# Mutating a nanobody against a Spirosoma response regulator receiver protein

Target, a response regulator receiver protein from Spirosoma: MRQATNPLIYVVDDDPYHLELVNYIFRRYHAHCKLRCFNDGTDMLFHLTHQLDRQLPNLILLDWNMPVMAGNHVLELLRMDSQWQSIPVVVLSNSEVDKDRARSYHLGGRAFIAKAETLQELIDTIALILELWLA

Starting nanobody, numbered sequentially along the chain: EVQLVESGGGLVQPGGSLRLSCTTSTSLDEIFRMGWYRQAPGKQRELVASIAHSGSPTYADSMKGRFTISRDNARNTVFLEMNNLTTEDTAVYYCNAQLLGDTFGTTDYWGQGTQVTVSS

The predicted pose of the binder on its target:
Amino acid sequence: MRQATNPLIYVVDDDPYHLELVNYIFRRYHAHCKLRCFNDGTDMLFHLTHQLDRQLPNLILLDWNMPVMAGNHVLELLRMDSQWQSIPVVVLSNSEVDKDRARSYHLGGRAFIAKAETLQELIDTIALILELWLA
Amino acid sequence: EVQLVESGGGLVQPGGSLRLSCTTSTSLDEIFRMGWYRQAPGKQRELVASIAHSGSPTYADSMKGRFTISRDNARNTVFLEMNNLTTEDTAVYYCNAQLLGDTFGTTDYWGQGTQVTVSS
Repeated sequence: MRQATNPLIYVVDDDPYHLELVNYIFRRYHAHCKLRCFNDGTDMLFHLTHQLDRQLPNLILLDWNMPVMAGNHVLELLRMDSQWQSIPVVVLSNSEVDKDRARSYHLGGRAFIAKAETLQELIDTIALILELWLA
Repeated sequence: EVQLVESGGGLVQPGGSLRLSCTTSTSLDEIFRMGWYRQAPGKQRELVASIAHSGSPTYADSMKGRFTISRDNARNTVFLEMNNLTTEDTAVYYCNAQLLGDTFGTTDYWGQGTQVTVSS
């Protein structure tokens, strides 16, 4: 069964190696998805504000622990726009702090998931995220 | 285990061009990053260019504009096109493949090297 569109996924993470890993996984296992990576939440928001992709992403994968613009600030800005607040956002975090999870959900995050520690775990996590929140 | 075979080296005059090839025993889809390194006599091995699984290239600063890395997935081959060569480009050029490990480190595999000599 073919989907009508190639889903557009935004990934925001300040670690360029992690972005390369995610890109590798999408290209190898989910080649039907169009992936756009940002090392900075500001760059992603610039893309959305100026409609540079001429469509909204179908899903945002957002790193919570970013030094310049933290994930909570990105979520706050996304919910200020009526079109952007409908985009599913899945948060990835090194944090195990319950208040960060609760805050993410309060700000509109769909899920708060611990960052994978192995390649196979990351592959499985991405597959699950796409199954649950990209439909 | 990945085996890498370089070819295309040789003797060329200053200002000349060469195209290096590296054929892999493993599908390029399984390789995290491919690269070209070089080592001149008495110097350390240095990066020349690399290409991510996405096809996105990276170049050492001194190589930009003169060298182009590319790949052909159907032939399991990575290329280095070198233009405007000078005697300072004389070195053994090595193909490199990086495969991801279980804990996100990489394992490097190296070819035997191909000699490039720029001399008038």

All structures and binding effects here are computed predictions, not experimental findings.

## The CDR1 and CDR3 loops

Problem: Is the nanobody predicted to bind worse after F32G, in CDR1?

Solution: Yes, it is predicted to bind worse. Glycine removes an aromatic side chain and loosens the backbone, but neither version docks reliably, so contacts cannot explain the loss. The starting sequence remains the working design.

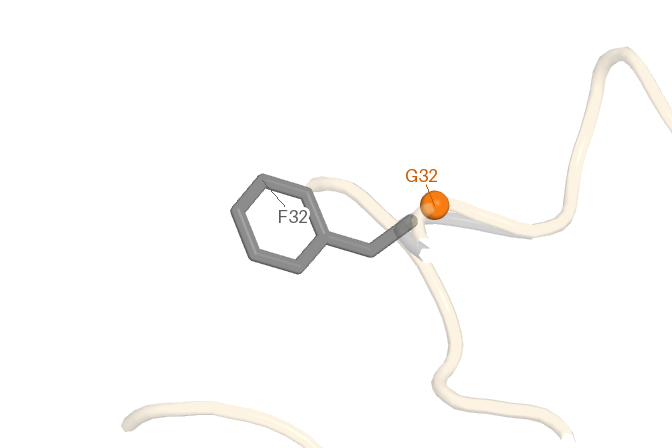
F32G, with the old binder laid onto the new pose and no target residue near enough to draw; close-ups show old side chains in gray, new ones in orange and target residues in blue. Here and below, any dashes link polar atoms that lie close in one sampled model; only those that persist from model to model count as bonds in the text.

Problem: Making G101R, D102I and T106I together in CDR3 improves predicted binding. Agree or disagree?

Solution: Disagree; predicted binding is worse. The loop trades a negative charge for a positive one and gains two greasy side chains. Its placement stays uncertain, and no single mutation can be blamed. All three are dropped.

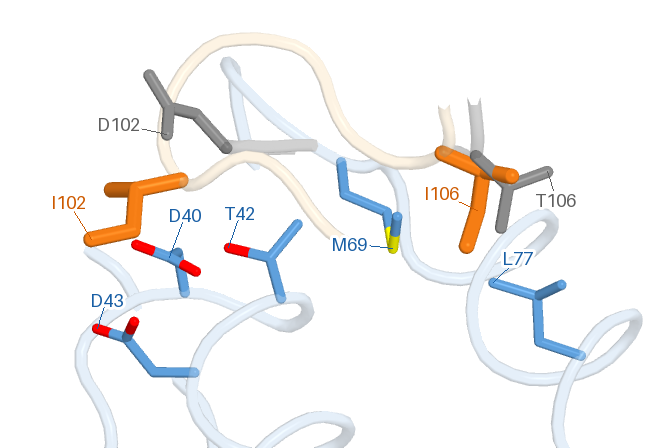
D102I and T106I, with the old binder laid onto the new pose, beside target Asp40, Thr42, Asp43, Met69 and Leu77.

Problem: Does the CDR3 variant L100F bind more tightly than the working design in the model?

Solution: No, it is predicted to bind less tightly. Phenylalanine is larger and more rigid than leucine, but without a dependable pose for either, the cause is unknown. Leu100 stays.

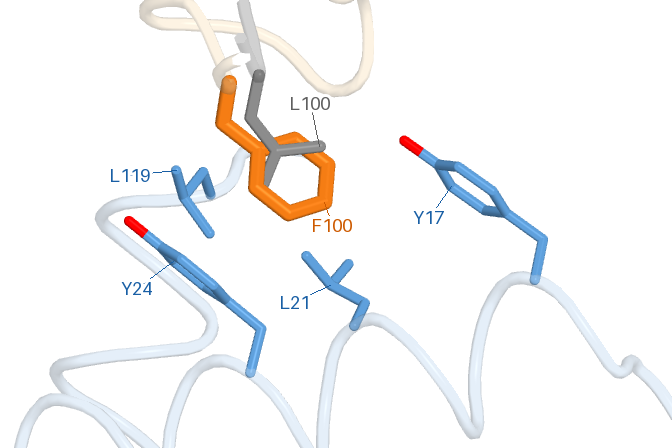
L100F with target Tyr17, Leu21, Tyr24 and Leu119.

Problem: If R33G in CDR1 and G105L and T106Q in CDR3 were made, would predicted binding suffer?

Solution: Yes, it is expected to suffer. A positive charge disappears and CDR3 gains bulk, but the docking remains too uncertain to interpret. This step is discarded.

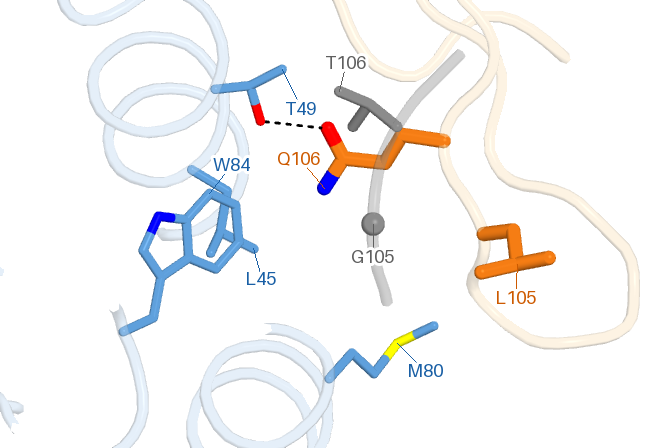
G105L and T106Q, with the old binder laid onto the new pose, beside target Leu45, Thr49, Met80 and Trp84.

Problem: Does F104M, in CDR3, help predicted binding, hurt it or leave it unchanged?

Solution: It helps, and the model now settles on a pose. The binder's Met104 makes a backbone hydrogen bond to target Tyr17 and nestles against Leu21, Leu119 and Leu122 on the target's helices and Glu117 and Thr118 in its loop. A flexible, nonpolar side chain plausibly suits this leucine-rich patch. The variant becomes the working design.

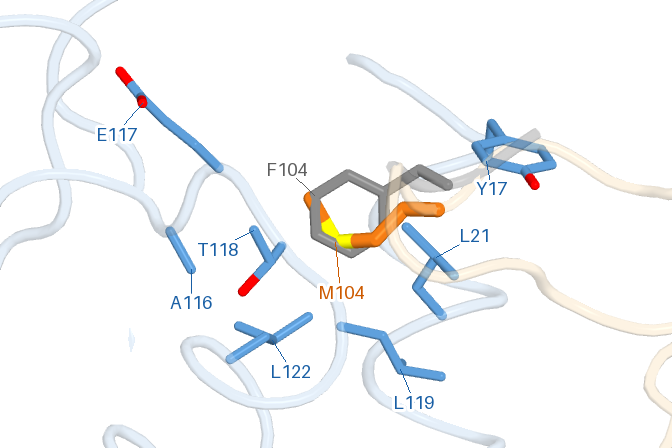
F104M with target Tyr17, Leu21, Ala116, Glu117, Thr118, Leu119 and Leu122.

## CDR2 and the neighboring loops

Problem: Is the nanobody a worse binder in the model after S54D, in CDR2?

Solution: No, it is predicted to bind better. The binder's Ser54 only grazes target Asn23 and Arg27, whereas Asp54 hydrogen-bonds to Asn23 and rests against Arg27. Its negative charge probably also suits the nearby arginine, although no salt bridge is modelled. Asp54 is carried forward.

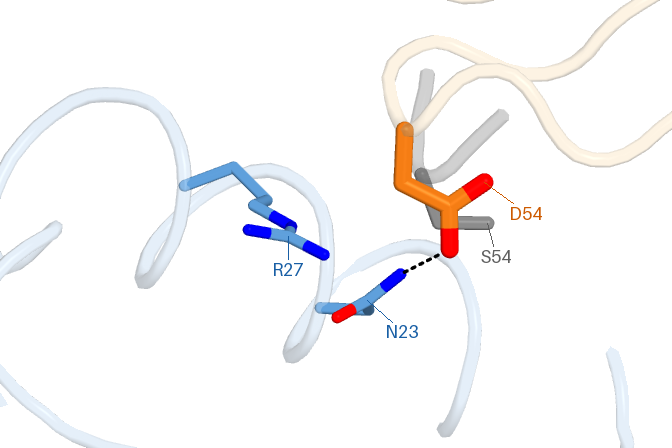
S54D with target Asn23 and Arg27.

Problem: Combining I31V in CDR1, D54E in CDR2 and L100I in CDR3 gives a better predicted binder. Agree or disagree?

Solution: Disagree; predicted binding is far worse, and the pose becomes unreliable. Beforehand, the binder's Ile31 brushes target Tyr24, Asp54 bonds to Asn23, and Leu100 lies against Leu21, Tyr24 and Leu119. Each swap is chemically mild, yet lengthening the acid or moving the leucine's branch could spoil a close fit. Their effects cannot be separated, and none is kept.

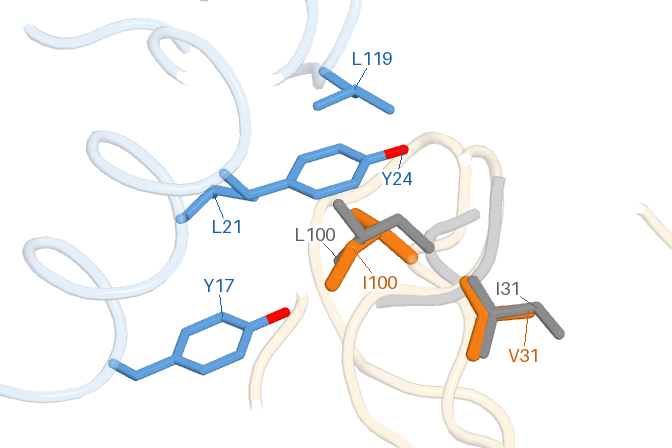
L100I and I31V with target Tyr17, Leu21, Tyr24 and Leu119.

## CDR3 and its surroundings

Problem: Is the M104F variant, which restores the original CDR3 residue, expected to bind more tightly than the working design?

Solution: No, it is expected to bind much less tightly. The contacts do not explain this: the binder's Phe104 keeps the backbone hydrogen bond to target Tyr17, touches everything methionine does, and adds Ala116. Perhaps the rigid ring fits less comfortably; touching more residues need not mean a better fit. Met104 stays.

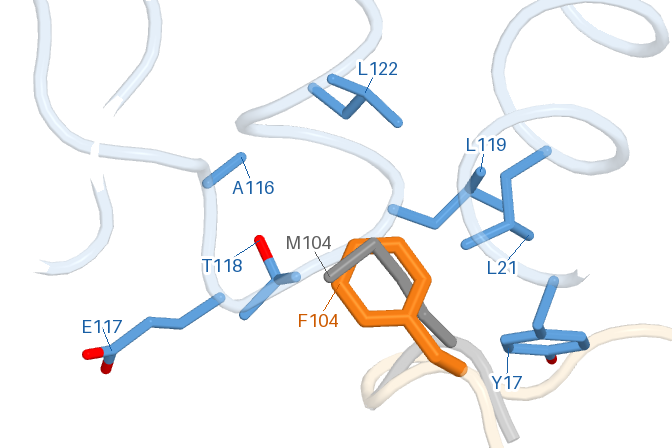
M104F with target Tyr17, Leu21, Ala116, Glu117, Thr118, Leu119 and Leu122.

Problem: If G105E were made in CDR3, would modelled binding suffer?

Solution: No, it is predicted to improve. Both glycine and glutamate only skim target Tyr17, so no new contact accounts for the gain. Replacing glycine may steady the loop beside the binder's Met104. Glu105 joins the working design.

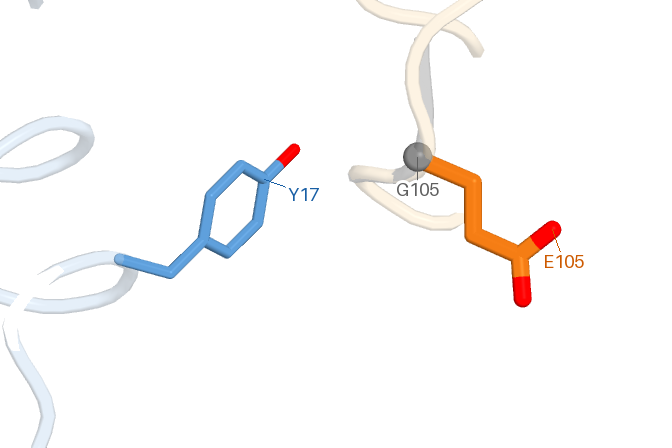
G105E with target Tyr17.

## Contacts across the three loops

Problem: Taken together, are M34S in CDR1, H53N in CDR2 and G101A in CDR3 predicted to help, hurt or be neutral?

Solution: They are predicted to help, and all three are kept. The binder's His53 leans against target Tyr24 and Arg27; Asn53 keeps the Tyr24 contact and forms hydrogen bonds with Arg27, one involving backbone. Binder position 34 has no consistent target contact either way, and position 101 still just grazes target Leu119.

Other contacts shift too. The binder's Glu30 replaces Asp29 in a salt bridge to target Arg28, and its Asp102 gains a hydrogen bond to the backbone of target Gln120. Binder Thr106 leaves target Tyr17, while framework Arg71 comes near the like-charged target Arg27. The new hydrogen bonds may contribute, but no one mutation can take the credit.

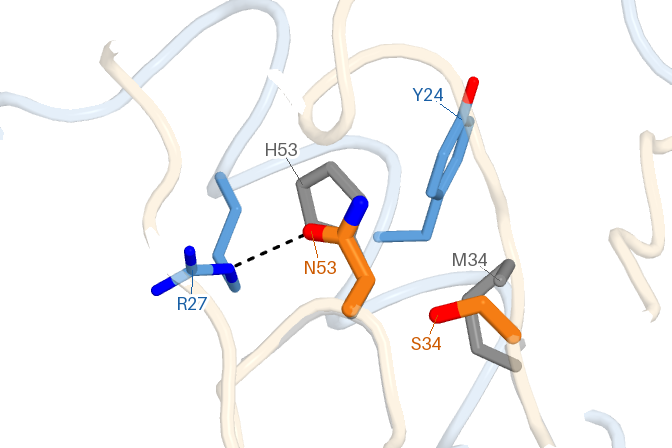
H53N and M34S with target Tyr24 and Arg27.

Problem: Is predicted binding worse after R33N in CDR1 plus M104V and E105M in CDR3?

Solution: Yes, it is predicted to be far worse, with no trustworthy pose. In the working design, the binder's Arg33 forms a salt bridge with target Glu20, Met104 lies in the leucine-rich patch, and Glu105 skims Tyr17. Asparagine lacks the charge for that bridge, and valine lacks methionine's reach. Either could matter, as could the change at 105. The set is dropped.

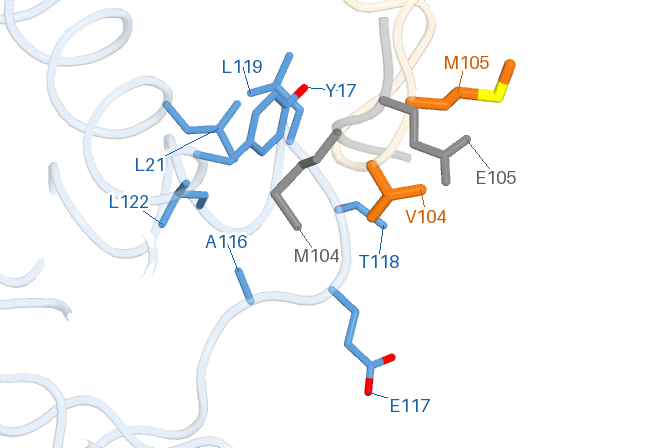
M104V and E105M, with the variant laid onto the earlier design's pose, beside target Tyr17, Leu21, Ala116, Glu117, Thr118, Leu119 and Leu122.

## CDR1 and CDR2 along the target's Tyr24 helix

Problem: F32R, in CDR1, improves on the working design's predicted binding. Agree or disagree?

Solution: Disagree; predicted binding is far worse. The binder's Phe32 sits against target Tyr17, Glu20, Leu21 and Tyr24, while the arginine variant cannot be placed with confidence. Although Glu20 offers an opposite charge, this mostly aromatic and nonpolar surface probably accommodates arginine poorly. Phe32 stays.

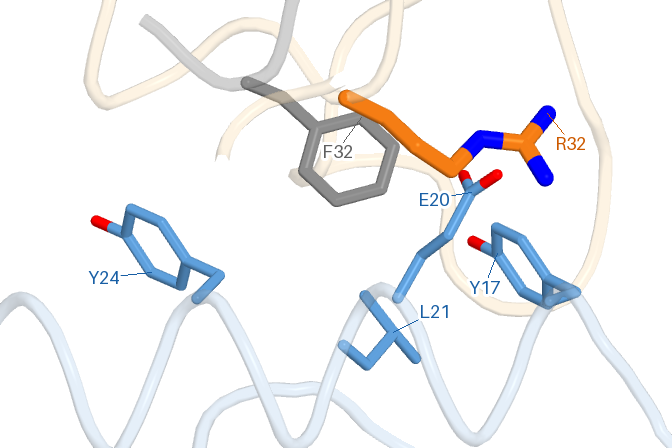
F32R with target Tyr17, Glu20, Leu21 and Tyr24.

Problem: Is the CDR2 variant N53L predicted to bind more tightly than the working design?

Solution: No, less tightly, according to the model. The binder's Leu53 still touches target Tyr24 and Arg27, but asparagine's hydrogen bonds to Arg27 are gone. Binding is predicted to weaken even though binder Arg71 no longer sits near that arginine, which suggests the hydrogen bonds matter. Asn53 is retained.

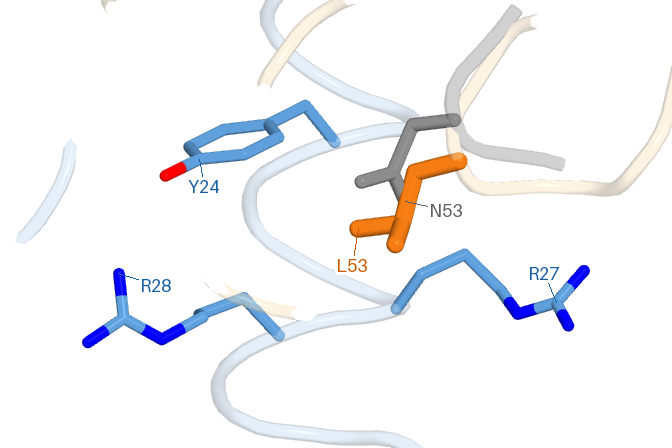
N53L with target Tyr24, Arg27 and Arg28.

Problem: If D29N were made in CDR1, would predicted binding suffer?

Solution: No, it is expected to hold about steady. The binder's Asp29 has only glancing contact with target Tyr24 and Arg28, and Asn29 adds an equally faint touch on Arg27. With binder Glu30 supplying the salt bridge to Arg28, this charge seems dispensable. The working design keeps Asp29.

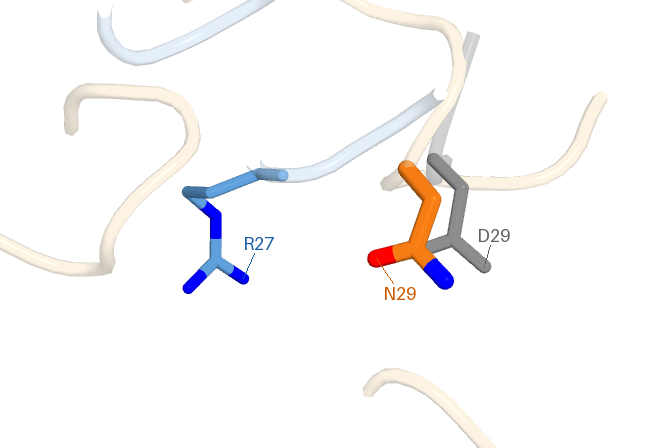
D29N with target Arg27.

Problem: In the model, does F32L in CDR1 help, hurt or make no difference?

Solution: It hurts predicted binding. The binder's Leu32 keeps phenylalanine's contacts with target Tyr17, Glu20 and Tyr24 but no longer reaches Leu21. Binder Thr106 regains contact with Tyr17, apparently without making up the loss. Nonpolar character alone seems insufficient here, and Phe32 stays.

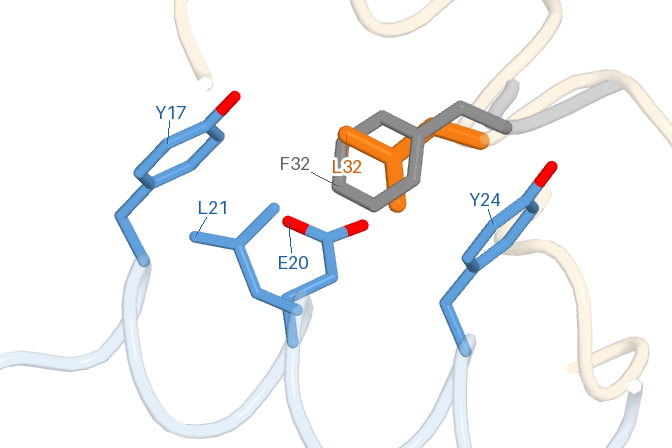
F32L with target Tyr17, Glu20, Leu21 and Tyr24.

## The interface as a whole

The best design carries M34S, H53N, S54D, G101A, F104M and G105E. It is predicted to bind far better than the starting nanobody, with moderate confidence in its interface.

Its sequence: EVQLVESGGGLVQPGGSLRLSCTTSTSLDEIFRSGWYRQAPGKQRELVASIANDGSPTYADSMKGRFTISRDNARNTVFLEMNNLTTEDTAVYYCNAQLLADTMETTDYWGQGTQVTVSS

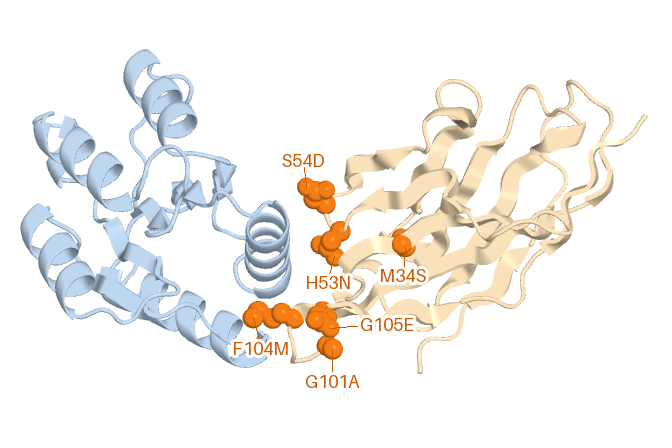
The final complex, with the target in pale blue, the binder in pale orange and side chains that differ from the start as orange spheres.

The predictions favor a nonpolar center with carefully sized side chains. At binder position 32, they prefer an aromatic ring spanning target Tyr17, Leu21 and Tyr24. At 104, they prefer flexible methionine beside target Leu21, Leu119 and Leu122, and at 100, leucine against Leu21, Tyr24 and Leu119.

Around that center, they favor polar partners: the binder's Asn53 hydrogen-bonding to target Arg27, and its Asp54 to Asn23. The model also pairs binder Arg33 with target Glu20, Glu30 with Arg28, and Asp102 with the backbone of Leu119 and Gln120, though none of these three is tested alone. Glutamate is preferred over glycine at binder position 105 for unclear reasons, while position 29 tolerates losing its charge.

The predictions argue against glycine, arginine or leucine at binder position 32, phenylalanine at 104 and leucine at 53. They also disfavor phenylalanine at 100, though that comparison lacks a reliable pose.